# Substitutions in a minibinder against DdrOC

DdrOC is a bacterial transcriptional regulator of the helix-turn-helix type. The designs described here were helical minibinders of 64 residues. All structures were predicted, and every binding outcome was calculated from their interfaces rather than measured.

Target sequence: MSERLRTTIAEILTRFRAERDWSLRELAERSGLSIAYLSELERGRKLPTLEVLDRLAAAFGMTTAEFFGALAGQLGRMEAVSEGCDLWRGLEAEDRQELLRYADYLRWRRARLGRGSSGSSDEA

Starting binder: MSRRERAERILTEALRVARSFPDSESARRFLEIIVEALREGSEAGFKVAKVVLLYFREQAKEER

Predicted starting complex, target first:
């Protein structure tokens, strides 16, 4: 688990810097962290402490909670790729539409049947 | 499990994790992040809160 977290942090930092066209030096200046330390984070070698995360989030103009939102989103994409997302990407456009229609059917069926109904009829 | 029960479980675990912080200011800030994530009771908020818990449990192991 730690390896995945370190890798995800590295990816987010690299992406956020690239979006702003910042060097490691610029991030260091804005966060008050050393270039060497930031390089280790971007290489996936450490998990930052809360104090470091506060500085990074502030440098990027976000709250620490928002930074964790980005982390959660990135982790979710990695999990989806390993399980459901790979399946989805491997489908043809027609098959994707079929799955979306079936999902709509299930939502309709659940709403119609209500809660507590089990082992029940298949209404067309 | 109700949204309230899920939030209570997360907060209980958060209090345990808070003990791993070196000072009460850091522990307080960690708990504030958890509470902020849980504020709306949304699935996205629960996911963020769980990631915050996971992160600091793993970070504490690395600090040794």
């Amino acid at each position: 688990m730690s390896e995945r977290l370190r890798t995800t942090i590295a990816e987010i930092l690299t992406r956020f810097r690239a979006e702003r066209d910042w060097s490691l030096r610029e991030l260091a200046e804005r966060s008050g962290l050393s270039i060497a330390y930031l390089s280790e984070l971007e290489r996936g070698r450490k998990l930052p402490t809360l104090e470091v995360l506060d500085r990074l989030a502030a440098a990027f103009g976000m709250t620490t909670a928002e930074f964790f939102g980005a982390l959660a989103g990135q982790l979710g994409r990695m999990e989806a790729v390993s399980e459901g997302c790979d399946l989805w990407r491997g489908l043809e456009a027609e098959d994707r539409q079929e799955l979306l229609r079936y999902a709509d059917y299930l939502r309709w069926r659940r709403a119609r049947l209500g809660r507590g109904s089990s082992g029940s009829s298949d209404e067309a | 499990m109700s949204r309230r029960e899920r939030a209570e479980r997360i907060l209980t675990e958060a209090l345990r994790v808070a003990r791993s912080f070196p000072d009460s200011e850091s522990a307080r800030r960690f708990l504030e992040i958890i509470v902020e994530a849980l504020r709306e009771g949304s699935e996205a908020g629960f996911k963020v809160a769980k990631v915050v818990l996971l992160y600091f449990r793993e970070q504490a192991k690395e600090e040794r």

The site on the target centred on a hydrophobic, largely helical surface formed by Leu50, Leu53, Ala65, Phe68, Leu71 and Ala72. It was bordered by Asp54, the N-terminal residues Met1 to Arg6, and a loop comprising Leu47, Pro48 and Thr49. The binder met it mainly with helices 2 and 3. Each variant was made from, and compared with, the running best, initially the starting design.

## R29I

Arg29, in binder helix 2, lay against the target's Leu50 and formed a salt bridge with its Asp54. With isoleucine there, the modelled interaction got weaker. The Leu50 contact survived, but the binder shifted and the salt bridge was gone, suggesting that hydrophobic contact alone was not enough.

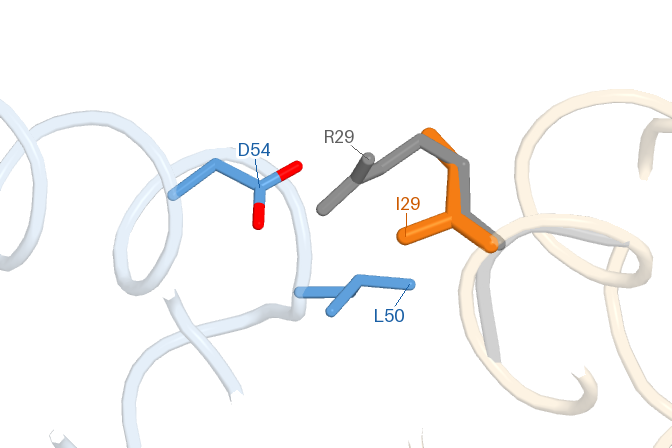
R29I beside Leu50 and Asp54, with the old side chain in gray, the new one in orange and target residues in blue. Here and below, any dashes link polar atoms that lie close in one sampled model; the text goes by what most predictions agree on, which may be fewer bonds.

## L54H

Leu54, in binder helix 3, touched the target's Met1 and Leu5. Replacing it with histidine left computed binding about level, and the substitution was not kept. Histidine still reached Leu5, so its ring may have covered enough surface to stand in for leucine.

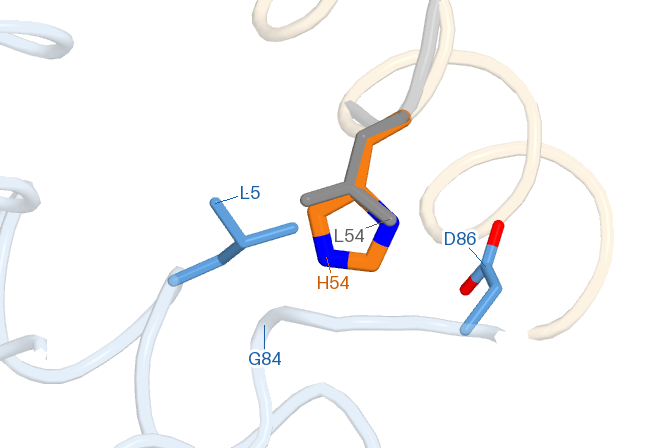
L54H with the target's Leu5, Gly84 and Asp86.

## R29Q

Glutamine replaced binder Arg29, the partner of the target's Leu50 and Asp54. Computed binding went down. The binder moved, and Gln29 retained only Leu50. A neutral amide, though polar, apparently could not substitute for a positive charge opposite the aspartate.

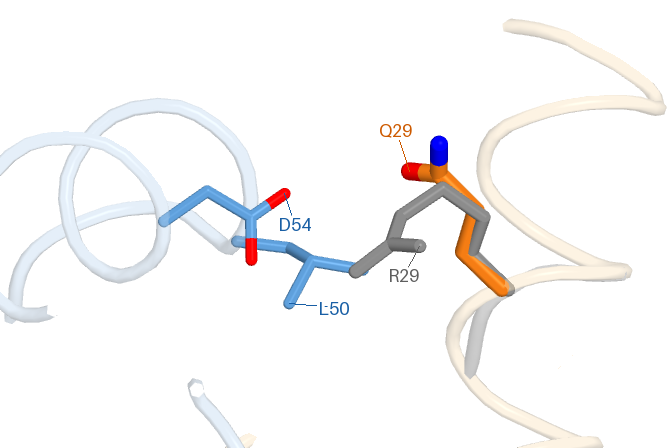
R29Q near the target's Leu50 and Asp54.

## Y55I

Tyr55, in binder helix 3, contacted the target's Ile9, Leu47, Pro48, Leu53 and Phe68 and hydrogen-bonded to the Pro48 backbone. Changing it to isoleucine made the modelled interaction far weaker, and the binder could not be placed reliably. Isoleucine probably lacked the reach to fill this pocket, and it had no hydroxyl to offer the loop.

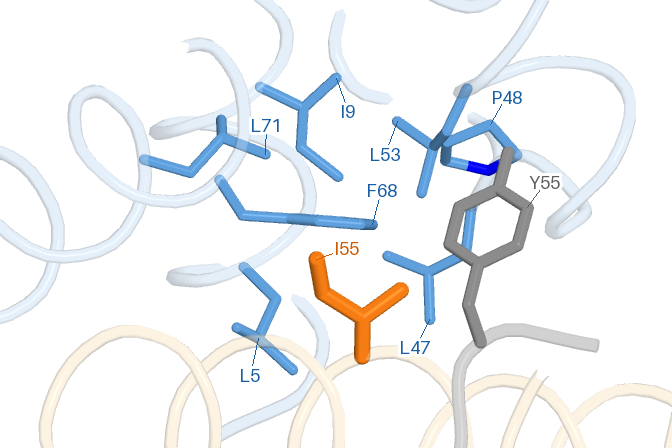
Y55I among target residues including Leu47, Pro48, Leu53 and Phe68.

## E58G

Glu58 of binder helix 3 rested against the target's Met1 and Leu5 and hydrogen-bonded to Ser2. Glycine lowered computed binding and only grazed Ser2. The binder shifted, its Gln59 gaining a hydrogen bond to the target's Pro48 backbone while its Glu62 lost packing with Leu47. Removing the side chain likely cost both the N-terminal contacts and some helix stability.

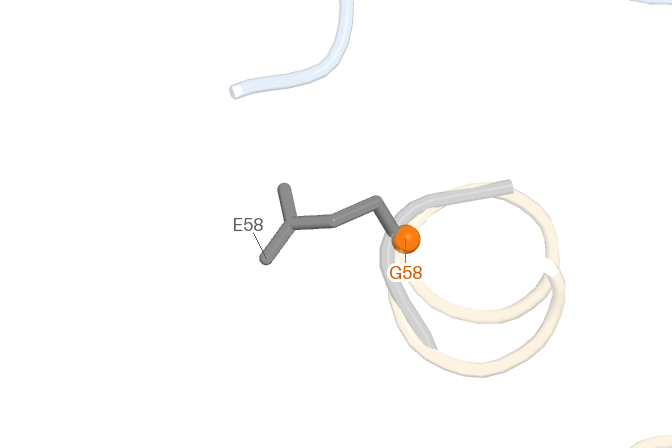
E58G, with no target residue near enough to be drawn.

## R29L/E36D/E63D

Three binder positions changed together: Arg29, which engaged the target's Leu50 and Asp54; Glu36 in helix 2, which touched Ala65; and Glu63 in the tail, which brushed Thr49. Computed binding fell sharply. Leu29 kept only Leu50, Asp36 had no lasting contact, and Asp63 stayed marginal. In the altered pose, binder Tyr55 reached the target's Leu71. The missing salt bridge plausibly contributed, but the three effects could not be separated.

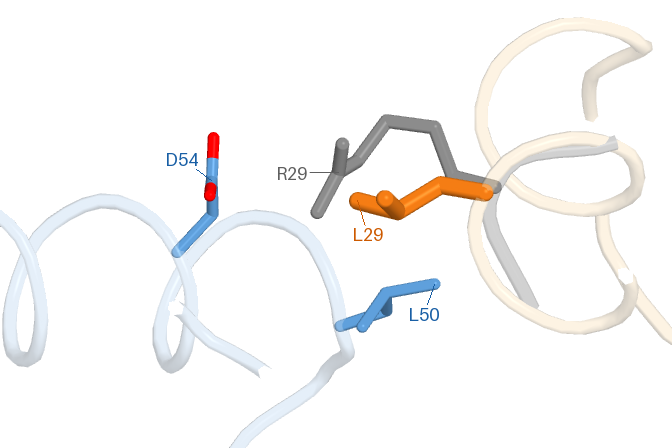
R29L, from this triple variant, beside the target's Leu50 and Asp54.

## Y55K

Lysine took the place of binder Tyr55, whose ring sat between the target's Leu47, Leu53 and Phe68. The modelled interaction became much weaker, with no dependable binding geometry. Lysine is long but has no ring, and burying its charge among these residues would probably be costly.

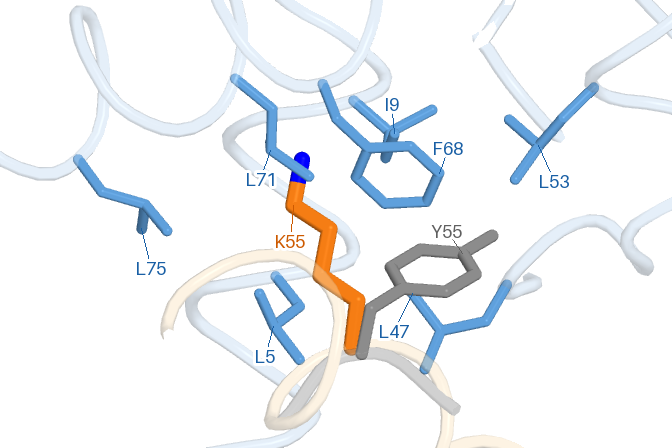
Y55K with target residues including Leu5, Leu47, Leu53 and Phe68.

## Q59R

Gln59, in binder helix 3, touched Leu47 and Thr49 in the target loop. With arginine, computed binding went up, and this variant became the running best. Arg59 lay along Leu47, Pro48 and Thr49 and hydrogen-bonded to the backbone of the first two. Its length and guanidinium donors seemed well suited to the loop's exposed carbonyls.

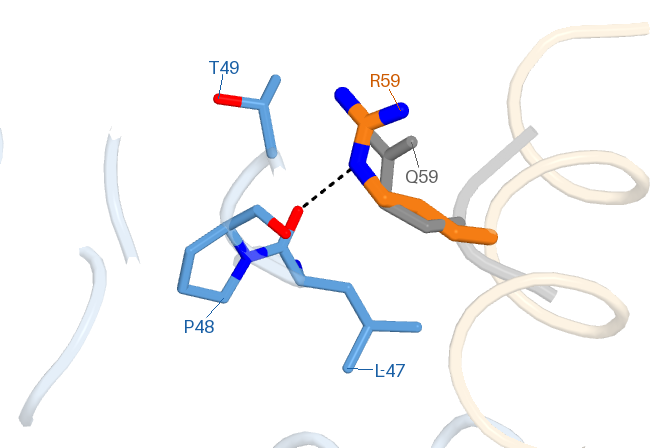
Q59R against the target's Leu47, Pro48 and Thr49.

## F30L

Phe30, in binder helix 2, made only glancing contact with the target's Leu50. Leucine weakened the modelled interaction and found no stable partner. Binder Tyr55 gained packing with the target's Leu50 and backbone hydrogen bonds to Thr49 and Leu50, but binder Phe21 and Ile33 lost Leu50, and Ile33 also lost Thr64. In this setting, the ring may have helped position its neighbours.

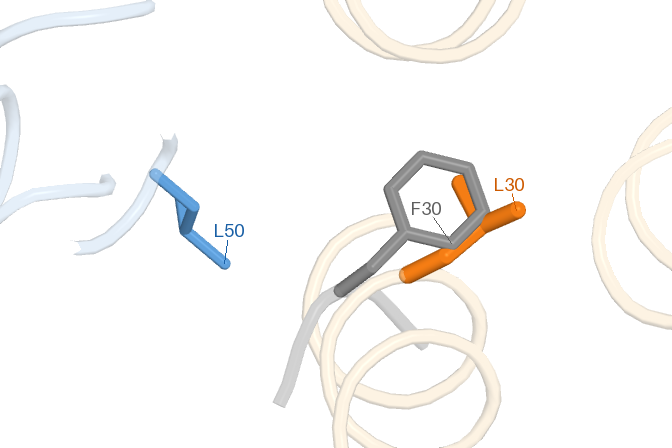
F30L near the target's Leu50.

## E36M

In the running best, binder Glu36 no longer touched the target consistently. Methionine there made no appreciable difference to computed binding and was not retained. Although the binder moved, Met36 also lacked a lasting contact, consistent with a peripheral position.

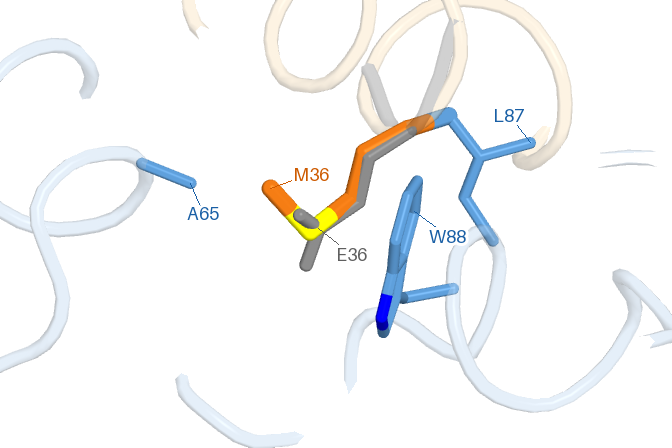
E36M with the target's Ala65, Leu87 and Trp88.

## R29V/I33T/E36Q

All three substitutions lay in binder helix 2. Arg29 engaged the target's Leu50 and Asp54 and by now hydrogen-bonded to Thr64, Ile33 touched Leu50 and Thr64, and Glu36 had no regular partner. Computed binding dropped steeply, and the complex could not be modelled with confidence. Losing a charge pair and hydrophobic bulk together may have undermined this helix's hold, though no single substitution could be blamed.

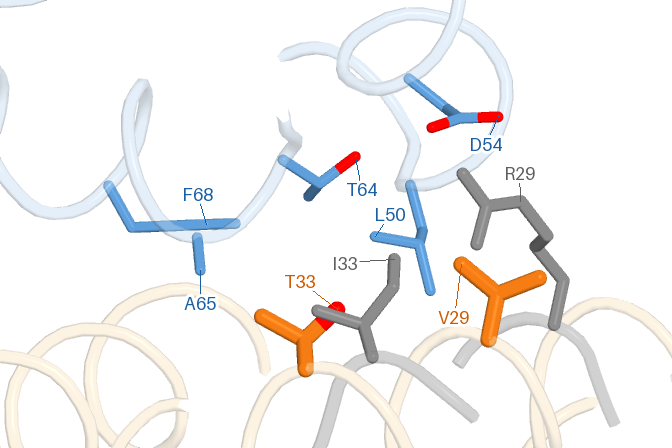
R29V and I33T facing the target's Leu50, Asp54, Thr64, Ala65 and Phe68.

## R59T

Binder Arg59, which ran along the target loop from Leu47 to Thr49 and bonded to its backbone, became threonine. The modelled interaction got weaker. The binder shifted, and Thr59 touched only Leu47, presumably being too short to reach the carbonyls.

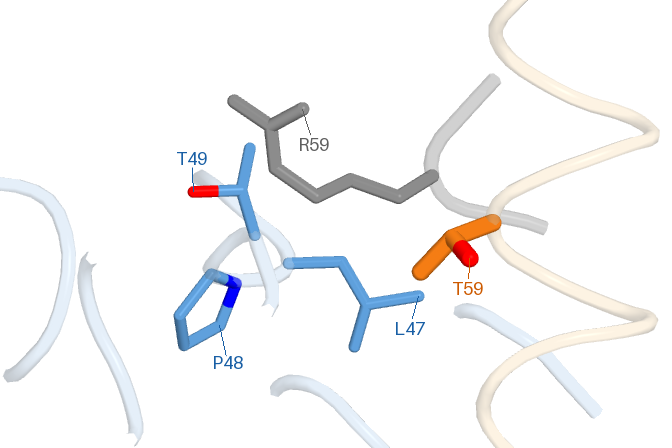
R59T beside the target's Leu47, Pro48 and Thr49.

## F56P

Phe56, in binder helix 3, sat against the target's Leu50 and Phe68. Proline sent computed binding far down and left the binder's placement uncertain. Lacking a backbone NH, it probably distorted the helix immediately beside binder Tyr55.

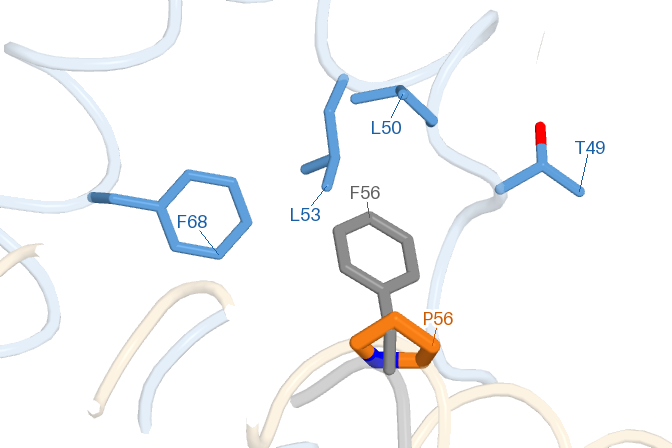
F56P with the target's Thr49, Leu50, Leu53 and Phe68.

## F56I

Binder Phe56, with its contacts to the target's Leu50 and Phe68, was next replaced by isoleucine. Computed binding declined. Ile56 made no persistent contact, and its short, β-branched shape may have fitted poorly in the space left by the ring.

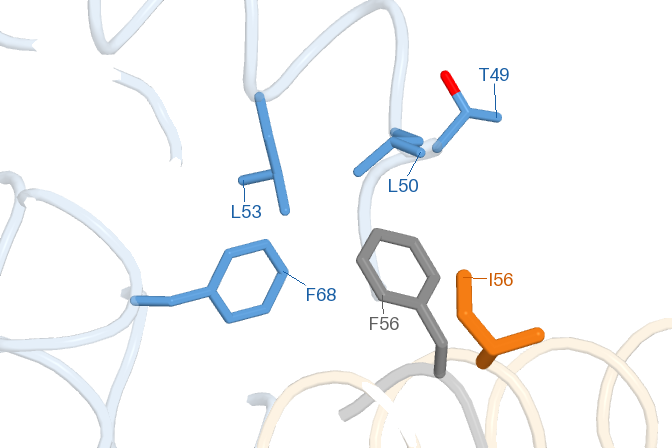
F56I near the target's Thr49, Leu50, Leu53 and Phe68.

## L54V

Valine replaced binder Leu54, which spanned the target's Met1 and Leu5. The modelled interaction weakened. Val54 touched only Met1, and as the binder moved its Tyr55 picked up the target's Leu5. Valine may have been too small for this edge of the site.

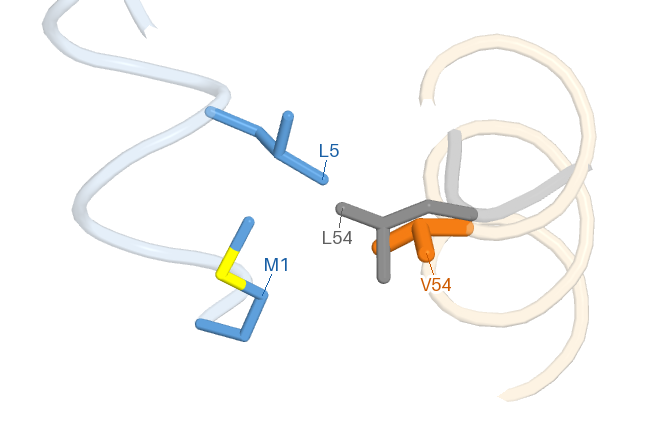
L54V with the target's Met1 and Leu5.

## Y55L

Leucine was tried in place of binder Tyr55, which filled the target's pocket and bonded to the Pro48 backbone. Computed binding went down a long way. Leu55 reached only Leu47. The displaced binder made new contacts with the target's Phe68, Thr49 and Ser2, but others with Leu50, Thr64 and Phe68 broke. Hydrophobicity without the ring and hydroxyl appeared insufficient.

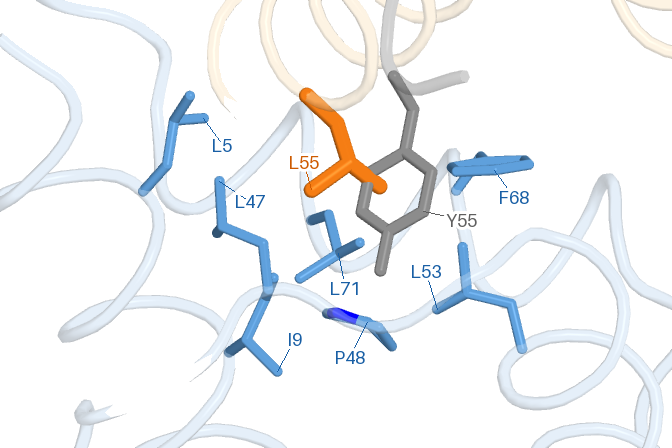
Y55L amid target residues including Leu47, Pro48, Leu53 and Phe68.

## Y55V

Valine was substituted for the same binder tyrosine, which linked the target's loop to Ile9, Leu53 and Phe68. The modelled interaction was much weaker. Val55 touched only Phe68. In a shifted pose, binder Phe56 met the target's Thr49, and binder Glu58 traded its hydrogen bond to Ser2 for simple contact. Most of the pocket was probably left unfilled.

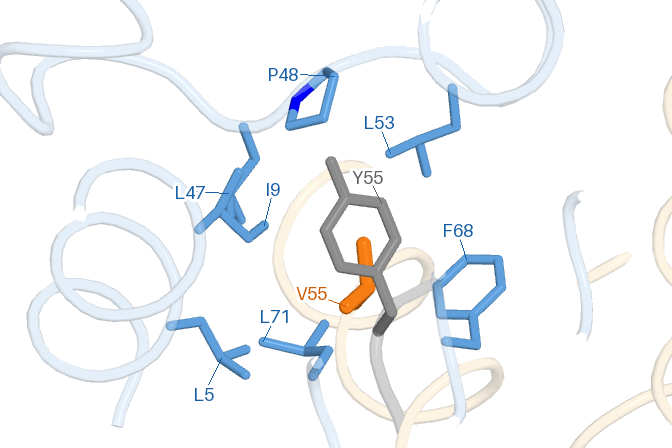
Y55V with target residues including Ile9, Leu47, Leu53 and Phe68.

## F30L/L54I/F56M

Three hydrophobic binder residues changed at once: Phe30, which skimmed the target's Leu50; Leu54, which touched Met1 and Leu5; and Phe56, which touched Leu50 and Phe68. Computed binding rose, making this the running best.

The binder settled differently, with Leu30 against the target's Leu50 and Phe68, Ile54 against Met1 alone, and Met56 without a regular partner. Binder Ser26, Ile33 and Tyr55 gained the target's Leu50, Phe68 and Leu5, respectively, while binder Phe21 lost Leu50 and Ile33 lost Leu50 and Thr64. Since F30L alone had been unfavorable, the gain seemed to depend on the combination. Perhaps flexible methionine let Leu30 occupy surface that Phe56 had covered, but no variant isolated that effect.

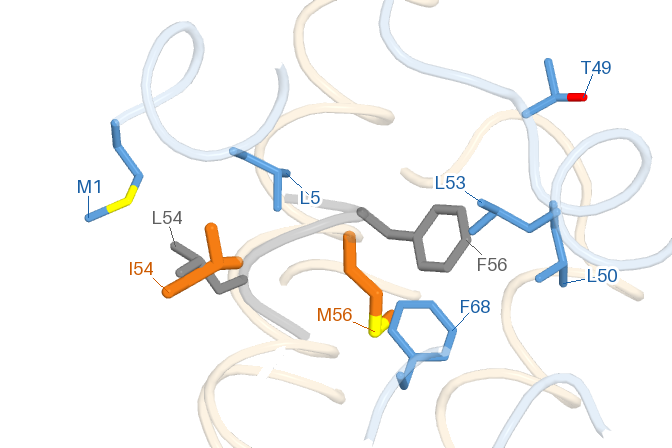
L54I and F56M, from this triple variant, with target residues including Met1, Leu5, Leu50 and Phe68.

## V48T/V51T/I54L

In binder helix 3, Val48 lightly touched the target's Phe68, Gly69 and Ala72, Val51 contacted Leu71 and Ala72, and Ile54 contacted Met1. After the three substitutions, computed binding was essentially unchanged, so the running best stood. Thr48 lay against Phe68 and Gly69, Thr51 kept valine's partners, and Leu54 regained Leu5, while binder Glu58 lost its hydrogen bond to the target's Ser2. Threonine's resemblance to valine may have preserved the fit, or gains and losses may have cancelled.

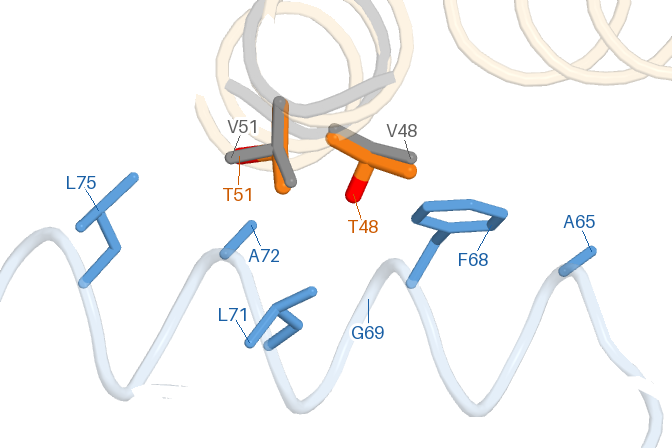
V48T and V51T opposite target residues including Phe68, Gly69, Leu71 and Ala72.

## The resulting design

The best design overall carried F30L/L54I/F56M/Q59R. Its modelled interaction was far stronger than that of the starting binder, and its interface was predicted with confidence.

Final binder: MSRRERAERILTEALRVARSFPDSESARRLLEIIVEALREGSEAGFKVAKVVLIYMRERAKEER

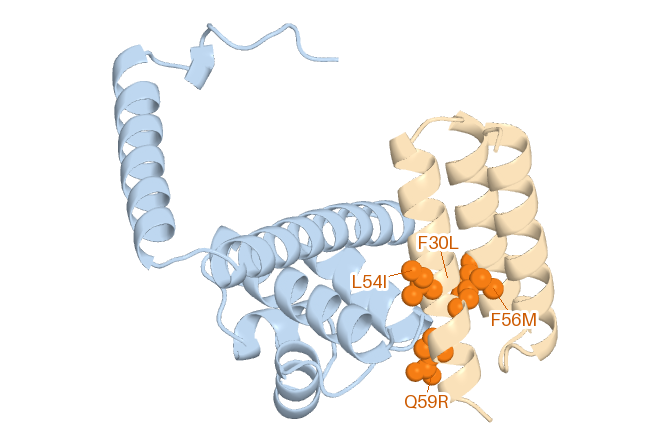
The final complex, with the target in pale blue, the binder in pale orange and the substituted side chains as orange spheres.

## What the target asks of a binder

The predictions favored tyrosine at binder position 55 above all. In the final model it contacted the target's Leu5, Leu47, Leu53 and Phe68 and hydrogen-bonded to the backbone of Pro48, Thr49 and Leu50. Around it, they favored long side chains with specific polar partners: binder Arg29 for the target's Asp54, Arg59 for the loop backbone, and Glu58 for Ser2.

Binder Leu30, Ile33, Val51 and Val52 covered the hydrophobic surface around the target's Phe68, with leucine at 30 favored only in the company of Ile54 and Met56. Binder position 54 accepted medium-sized side chains, position 36 appeared permissive, and threonines at 48 and 51 were tolerated alongside Leu54.

The models argued against aliphatic residues or lysine at binder position 55, uncharged residues at 29, short side chains at 54, 58 or 59, and isoleucine or especially proline at 56.